# Design review: a helical minibinder against PemK

The target was the growth inhibitor PemK from Mycobacterium: MAKPPIVRGGVCLVPDDILVLLPKQLRKVLHRRRYFVVLSGDETNADTGWPLVSGCPISGQTSWKTKFDIALGAGEAGVQKKCWVRVPALQSIEKQHLEDFTGHLDPARLEQIDVSLFWYLGQV

The starting design was a 79-residue minibinder: QSAKFRRLEMMAGQLYQVAQQLKEQEDKFSPRAQRLLREFEKTIKEFQKALAQKNIDEAERILKKLQDQFTELSDEIAN

Predicted structure:
């Protein structure tokens, strides 16, 4: 099995059950994989001595959208339908859980996520 | 307040960069997204003006408007 590239703005599939998402009592399916965008810097991503990356899960569910979510269109970075980068669910995961690389966000979309994260973190 | 003002100035720079990156791809957007982008750019100029005037209260008010515009624009671009 080839290891996916681990790059900032790269989107990979990850097992759903390793993510911190909505409280489990609100989720009905726990065994599928989910898109995840890597946001940690590439120096850290490339460091074989460090086992973690940081990023955001991506979800198509509209019921829990926040003002911080960034919408992606079908085909963007390999996502199949319109969905949302869940910026408030920023979290670290183990690099070993990153599976199939599906694509890379355009710089403009990655920059939108950065701005939303700045808002979410209370910087303004 | 000095630290807050600096962070608002940093945000202004970041919002400006987002708008410029989106303008480079504007011809790919729907007419509605193009209109939203123009309104976003106009509001960024209002934000920059408030910061140049050291009017932090006005700048924060405009920033909330920018956040709504930013979210709506993001959603429309994804259609």
């Amino acid at each position: 099995m080839a290891k996916p590239p681990i790059v900032r703005g790269g989107v990979c599939l990850v097992p759903d059950d390793i993510l911190v998402l909505l409280p489990k009592q609100l989720r009905k399916v726990l065994h599928r994989r989910r898109y995840f965008v890597v946001l940690s810097g590439d120096e850290t991503n490339a460091d074989t001595g460090w086992p973690l990356v940081s990023g955001c899960p991506i979800s198509g569910q509209t019921s829990w959208k926040t003002k911080f979510d960034i919408a992606l269109g079908a085909g963007e970075a390999g996502v199949q339908k319109k969905c949302w980068v869940r910026v408030p669910a920023l979290q670290s995961i183990e690099k070993q859980h990153l599976e199939d690389f599906t694509g890379h966000l355009d710089p403009a979309r990655l920059e939108q996520i950065d701005v939303s994260l700045f808002w979410y973190l209370g910087q303004v | 307040q000095s630290a807050k003002f600096r962070r608002l100035e940093m945000m202004a720079g970041q919002l400006y960069q987002v708008a410029q990156q989106l303008k480079e791809q504007e011809d790919k957007f729907s007419p509605r997204a193009q209109r939203l982008l123009r309104e976003f750019e106009k509001t960024i100029k209002e934000f920059q003006k408030a910061l140049a005037q050291k009017n932090i209260d006005e700048a924060e008010r405009i920033l909330k408007k920018l956040q709504d515009q930013f979210t709506e624009l993001s959603d429309e671009i994804a259609n």

The site centered on a target helix carrying hydrophobic V115, F118 and W119, with V124 nearby. Binder helix 1 ran along it, from target Q123 and V124 to A108 and acidic E111. Binder helix 3 covered target W119 and I70, then reached a more polar edge around target K67, K82 and W84.

All structures were predicted, and every outcome came from comparing computed interfaces, with nothing measured. Each candidate applied its swaps to the binder that was then the running best.

## The ends and middle of the interface

The first candidate combined R to W at position 7, A to R at position 78 and N to D at position 79. Binder R7 had hydrogen-bonded to the target's Q123 backbone, A78 had rested against target A71, L72 and K82, and binder N79 had hydrogen-bonded to that lysine. In silico, the swaps lowered affinity sharply. No reliable binding arrangement emerged, so contacts could not explain the loss.

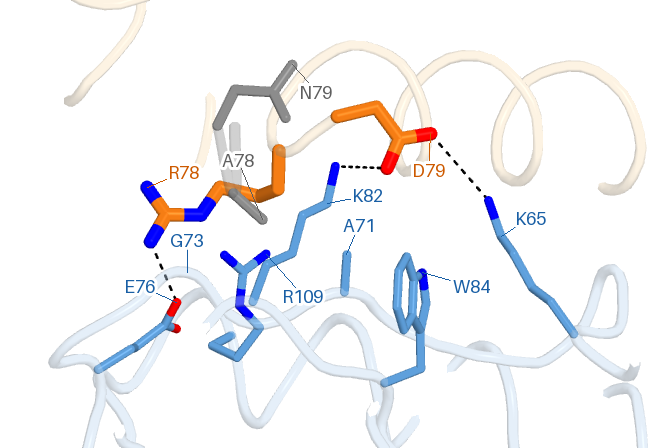
The swaps at positions 78 and 79 near target A71, K82 and W84, with old side chains gray, new ones orange and target residues blue. These views use one predicted model apiece and draw its polar contacts as dashes; the text goes by what most predictions agree on, which may be fewer bonds.

Next came Q to F at position 14, S to M at position 74 and D to F at position 75. Binder Q14 had grazed target E111, V115 and F118, while binder S74 had bonded to the target's A71 backbone and D75 to target K82 and W84. Together the swaps were predicted to render the binder less potent at binding. The new side chains met target F118, Q112 and K65, respectively, but binder A78 and N79 lost contacts. Hydrophobic bulk probably replaced the polar network poorly.

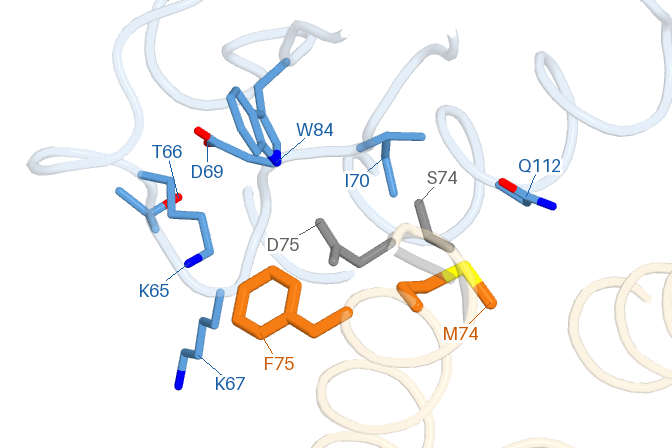
S to M at position 74 and D to F at position 75, with target K65, W84 and Q112.

Another candidate joined R to L at position 7, L to M at position 15 and Q to V at position 67. On the target, the old residues had respectively bonded to Q123, brushed V115 and W119, and lain against K67 and W119. Modeling suggested that the binder lost much of its affinity. The complex was too uncertain to show why.

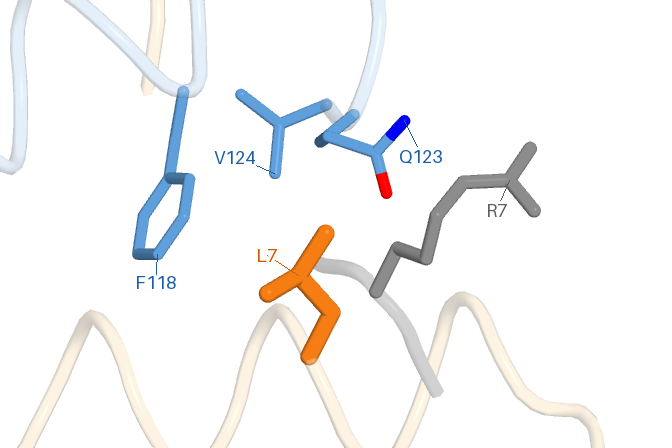
R to L at position 7, with target F118, Q123 and V124.

## The face around target V115 and F118

Q to M at position 14 was tried alone, replacing the glutamine that skimmed target E111, V115 and F118. The change seemed to help predicted binding, and this candidate became the running best. Binder M14 settled against target D114, V115 and F118, suggesting that a flexible, nonpolar chain covered this patch better than an amide.

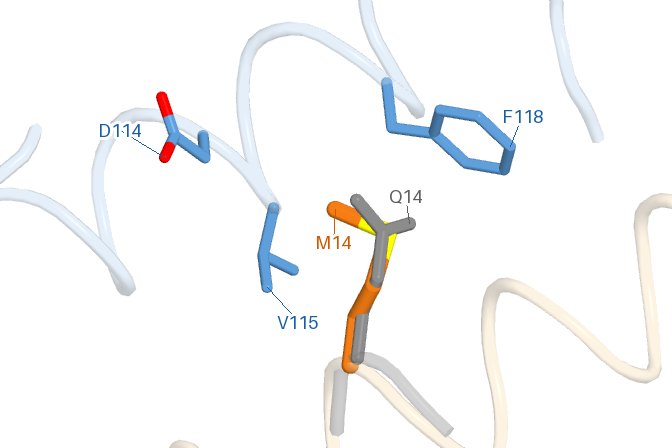
Q to M at position 14, with target D114, V115 and F118.

The following candidate carried M to H at position 10, M to F at position 11, Q to K at position 17 and T to E at position 71. Binder M10 had touched target F118, and M11 had sat among target V115, F118, W119 and V124. Binder Q17 had just reached target E111, and T71 had bonded to the target's K67 backbone. In silico, the set raised affinity, and all four swaps were carried forward.

Binder H10 and F11 kept the same partners, K17 formed a salt bridge with target E111, and binder E71 lay against target K67. Binder L15 also closed onto target V115. Aromatic packing and complementary charge were both plausible contributors, though no swap was isolated.

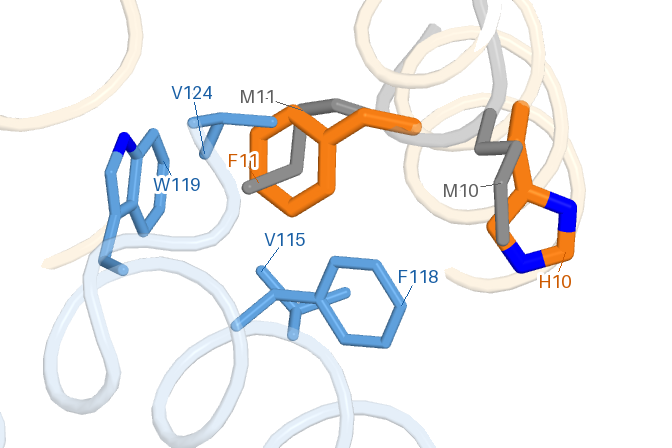
M to H at position 10 and M to F at position 11, with target V115, F118, W119 and V124.

## A binder loop and the rims of the site

N to D at position 55 altered a loop residue with no lasting target contact. The swap was predicted to leave the binder about as potent at binding as the running best, and it was not kept. The aspartate likewise made no lasting contact, which probably explained the result.

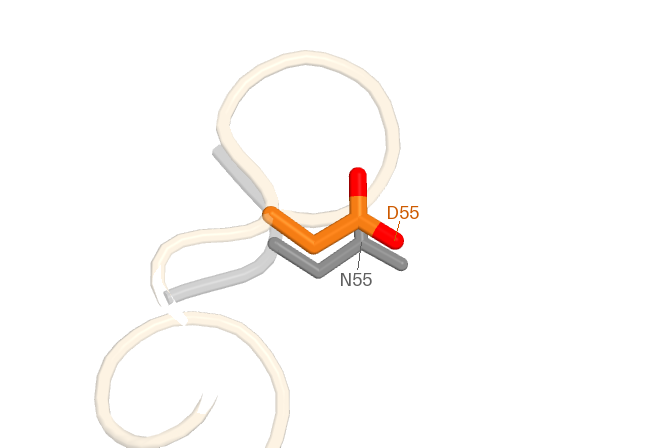
N to D at position 55, with no target residue near enough to draw.

A to K at position 78 replaced an alanine nestled against target A71 and L72. Modeling suggested a large loss of affinity. The lysine only grazed target K82, and binder S74 lost its backbone hydrogen bond to target A71. A long, positive side chain probably fitted badly in a tight spot beside another lysine.

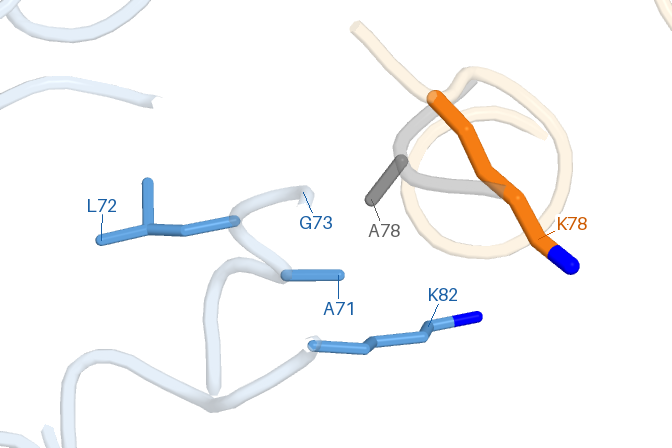
A to K at position 78, with target A71, L72 and K82.

The next candidate made L to A at position 15, Q to M at position 21 and E to V at position 71. Binder L15 had contacted target V115, Q21 target A108 and E111, and binder E71 target K67. The changes seemed to do little for predicted binding and were set aside. Binder M21 additionally reached target P107, A15 nearly lost target V115, and V71 stayed on target K67. A gain and a loss may have canceled.

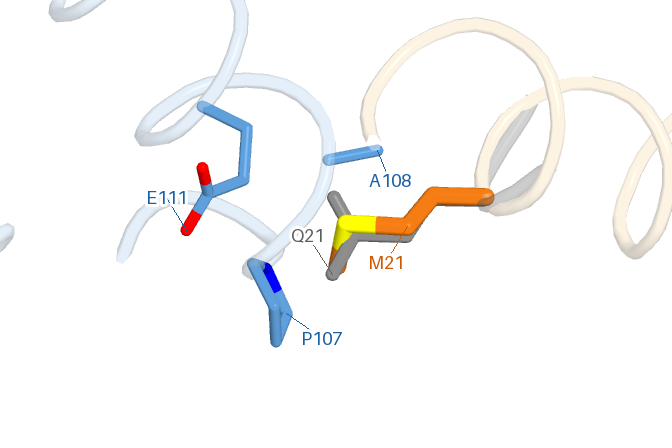
Q to M at position 21, with target P107, A108 and E111.

## The strand at target I70 and A71

S to H at position 74 replaced the serine bonded to the target's A71 backbone. In silico, it lowered affinity. The histidine kept that bond and pressed against target I70 and A71, but binder D75 lost its hydrogen bonds to target K82 and W84. The ring may have won its space at its neighbor's expense.

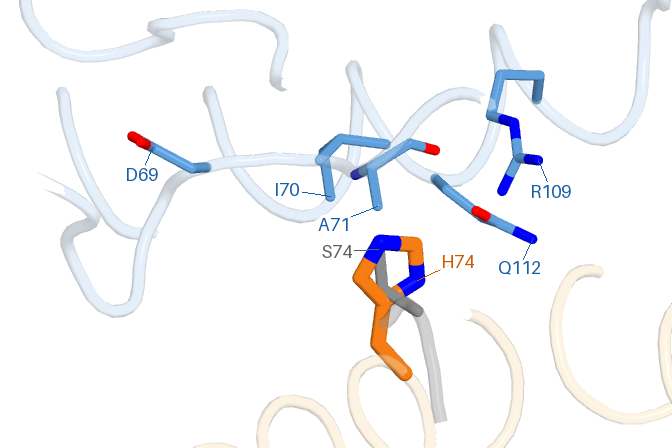
S to H at position 74, with target I70, A71 and Q112.

S to T at position 74 exchanged the same serine for a branched relative. The binder was predicted to remain about equally potent at binding, and serine stayed. Threonine only brushed target I70, A71 and Q112, while binder D75 gained a salt bridge with target K82. Small size apparently mattered more here than the backbone bond.

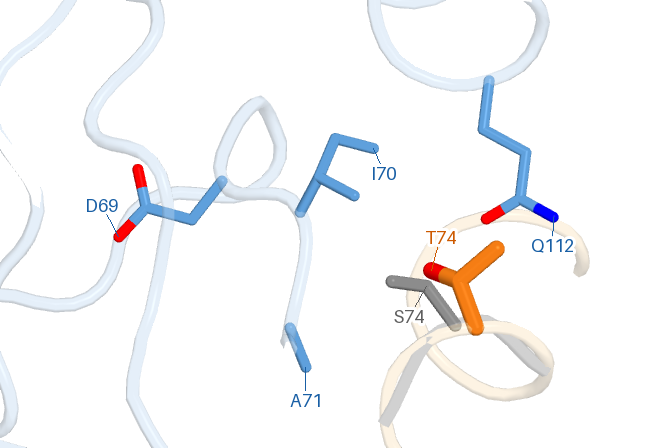
S to T at position 74, with target I70, A71 and Q112.

A broader candidate combined R to Q at position 7, H to I at position 10, S to W at position 74 and D to W at position 75. The first three had engaged target Q123, F118 and A71, respectively, and the aspartate had held target K65, K82 and W84. Modeling suggested that affinity fell steeply. Binder Q7 made only glancing contact, I10 left target F118, W74 leaned on target Q112, and W75 scarcely reached target K65. Losing the aspartate's polar network probably contributed, alongside looser contact from helix 1.

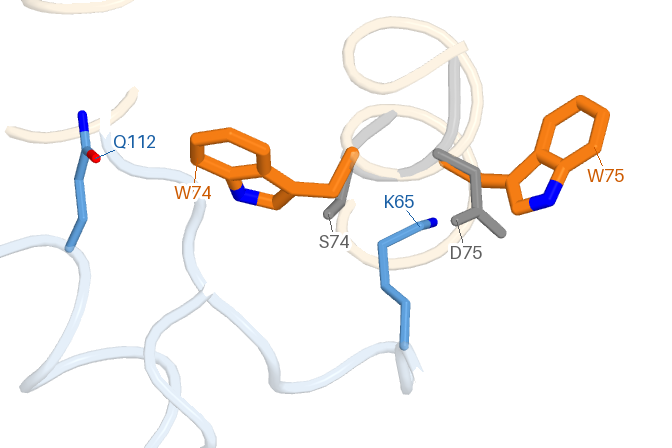
Tryptophan swaps at positions 74 and 75 near target K65 and Q112, with the old binder overlaid on the new pose.

## The target's C-terminal patch and its flanks

L to Y at position 8 changed a residue resting on target V124. The change seemed to do essentially nothing to predicted affinity and was not retained. Tyrosine met the same valine, and its extra bulk found no new partner.

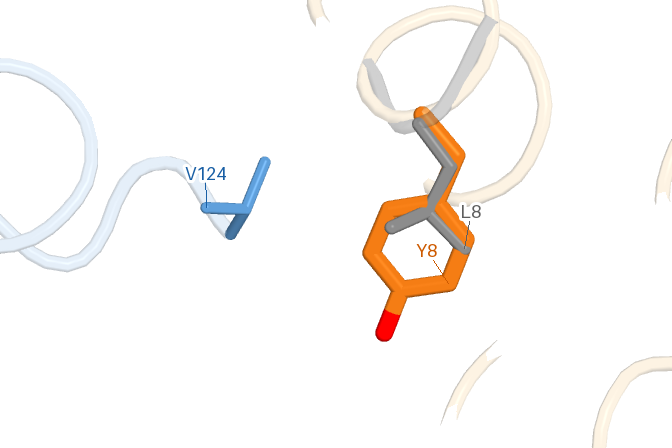
L to Y at position 8, with target V124.

On helix 3, a candidate combined L to F at position 63, F to Y at position 70 and E to S at position 71. Binder L63 had touched target W119 and V124, F70 had covered target I70, Q112, V115 and W119, and binder E71 had met target K67. In silico, the swaps lowered affinity greatly. Both new rings kept the old partners, with Y70 adding a hydrogen bond to the target's Q112 backbone, while S71 almost lost target K67. These modest shifts did not explain so large a drop, though crowding or a buried hydroxyl might have been costly.

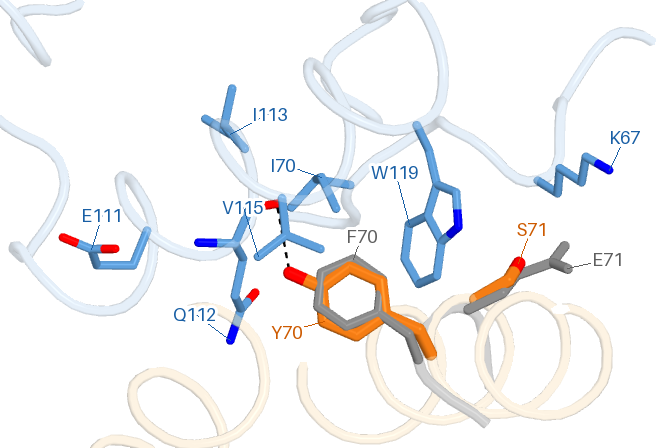
F to Y at position 70 and E to S at position 71, with target K67, I70, Q112 and W119.

Then came R to K at position 7, L to D at position 8, K to E at position 17 and E to K at position 71. The old residues had engaged target Q123, V124, E111 and K67, respectively. The set was predicted to render the binder far less potent at binding. Binder K7 and D8 made only faint contact, E17 lost the salt bridge to target E111, and K71 lay against target K67. Pairing like charges was a likely cause, as was putting an acid beside a hydrophobic valine.

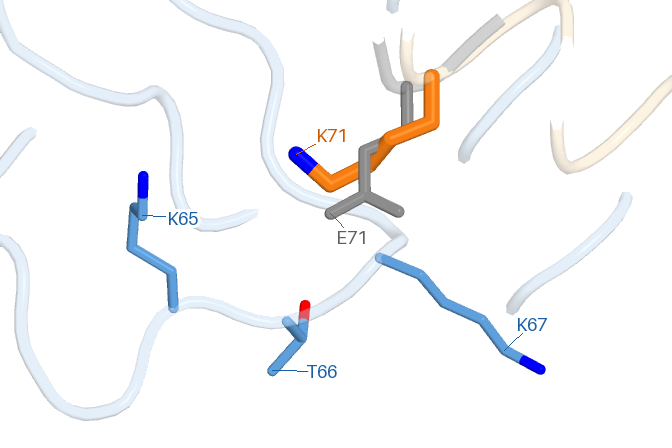
E to K at position 71, with target K65, T66 and K67.

## Along binder helix 1

One candidate brought together F to R at position 11, V to L at position 18 and Q to E at position 21. Binder F11 had occupied the target's hydrophobic patch, V18 had touched target E111 and Q112, and binder Q21 target A108 and E111. Modeling suggested that the binder lost affinity heavily. Binder R11 bonded to the target's Q123 backbone but left target V115, which L18 now reached, and E21 retained only target A108. Charge within the hydrophobic patch and repulsion from target E111 were both plausible penalties.

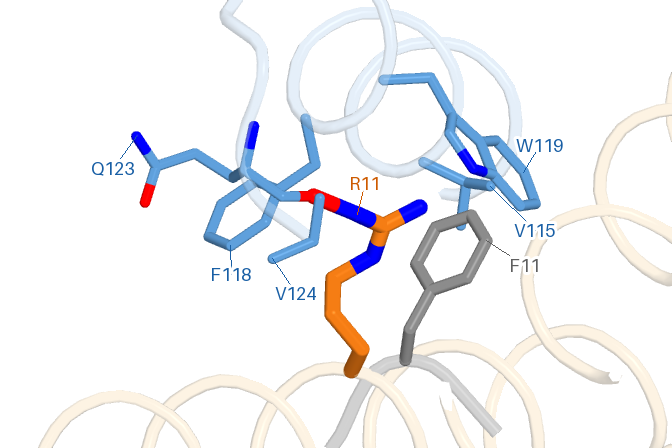
F to R at position 11, with target V115, F118, W119 and Q123.

F to W at position 11 enlarged the ring seated among target V115, F118, W119 and V124. The change seemed to hurt predicted binding. Tryptophan also gave up target V115 and bonded to the target's Q123 backbone, while binder R7 lost its own bond there and L8 lost target V124. The larger ring probably fitted less well and displaced its neighbors.

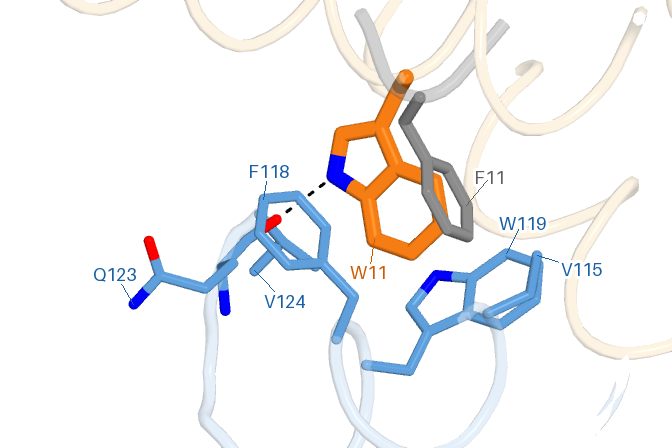
F to W at position 11, with target V115, F118, W119, Q123 and V124.

A further candidate combined R to K at position 7, Q to L at position 21 and I to V at position 77. Binder R7 had bonded to target Q123, Q21 had contacted target A108 and E111, and binder I77 had rested on target R109. In silico, the swaps raised affinity, and all three were kept. Binder L21 added target P107, whereas K7 and V77 touched the target only lightly. Binder S74 moved its hydrogen bond to target Q112, and D75 gained a salt bridge with target K82. Either the leucine's packing or the resettling of helix 3 could have contributed.

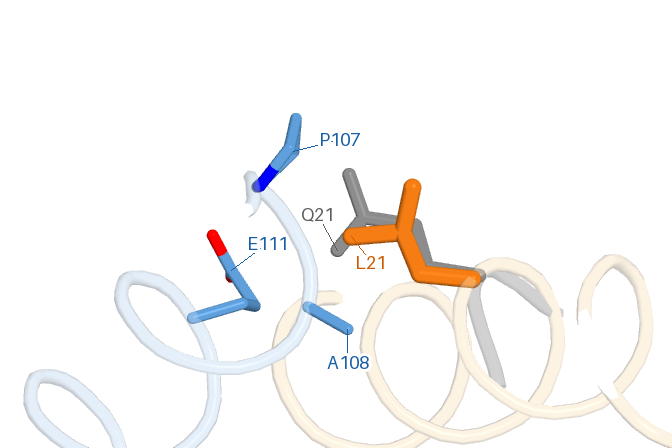
Q to L at position 21, with target P107, A108 and E111.

## The whole interface

That candidate was the best overall, with a predicted interface far better than the starting one: QSAKFRKLEHFAGMLYKVAQLLKEQEDKFSPRAQRLLREFEKTIKEFQKALAQKNIDEAERILKKLQDQFEELSDEVAN

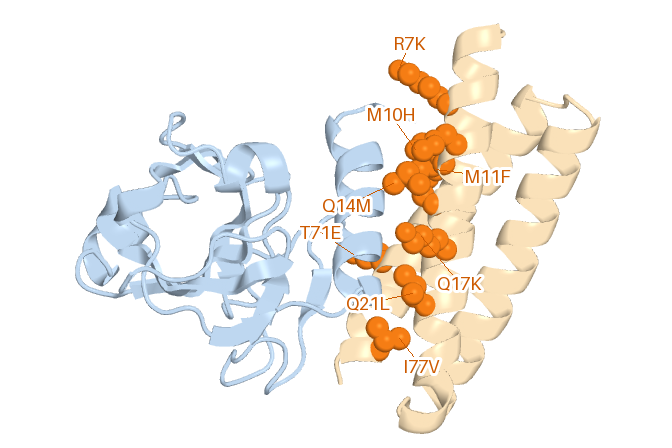
The final complex, with the target pale blue, the binder pale orange and side chains that differ from the start as orange spheres.

The predictions favored a closely fitted hydrophobic center, with binder F11, M14, L15, L63 and F70 covering target V115, F118, W119 and V124. Methionine at position 14 was the only gain traced to a single swap, and phenylalanine suited position 11 better than tryptophan. The favored combinations also placed binder K17 against target E111, binder L21 by target P107 and A108, and binder E71 beside target K67. At the polar edge they kept binder D75 among target K65, K82 and W84, with a small residue at position 74 and alanine at position 78.

The predictions disfavored bulk at binder position 74 and a long, basic side chain at position 78. On the weaker evidence of combined swaps, they also argued against charge at positions 8 and 11, larger residues at 63 and 70, aromatics at 75, and like charges facing target E111 or K67.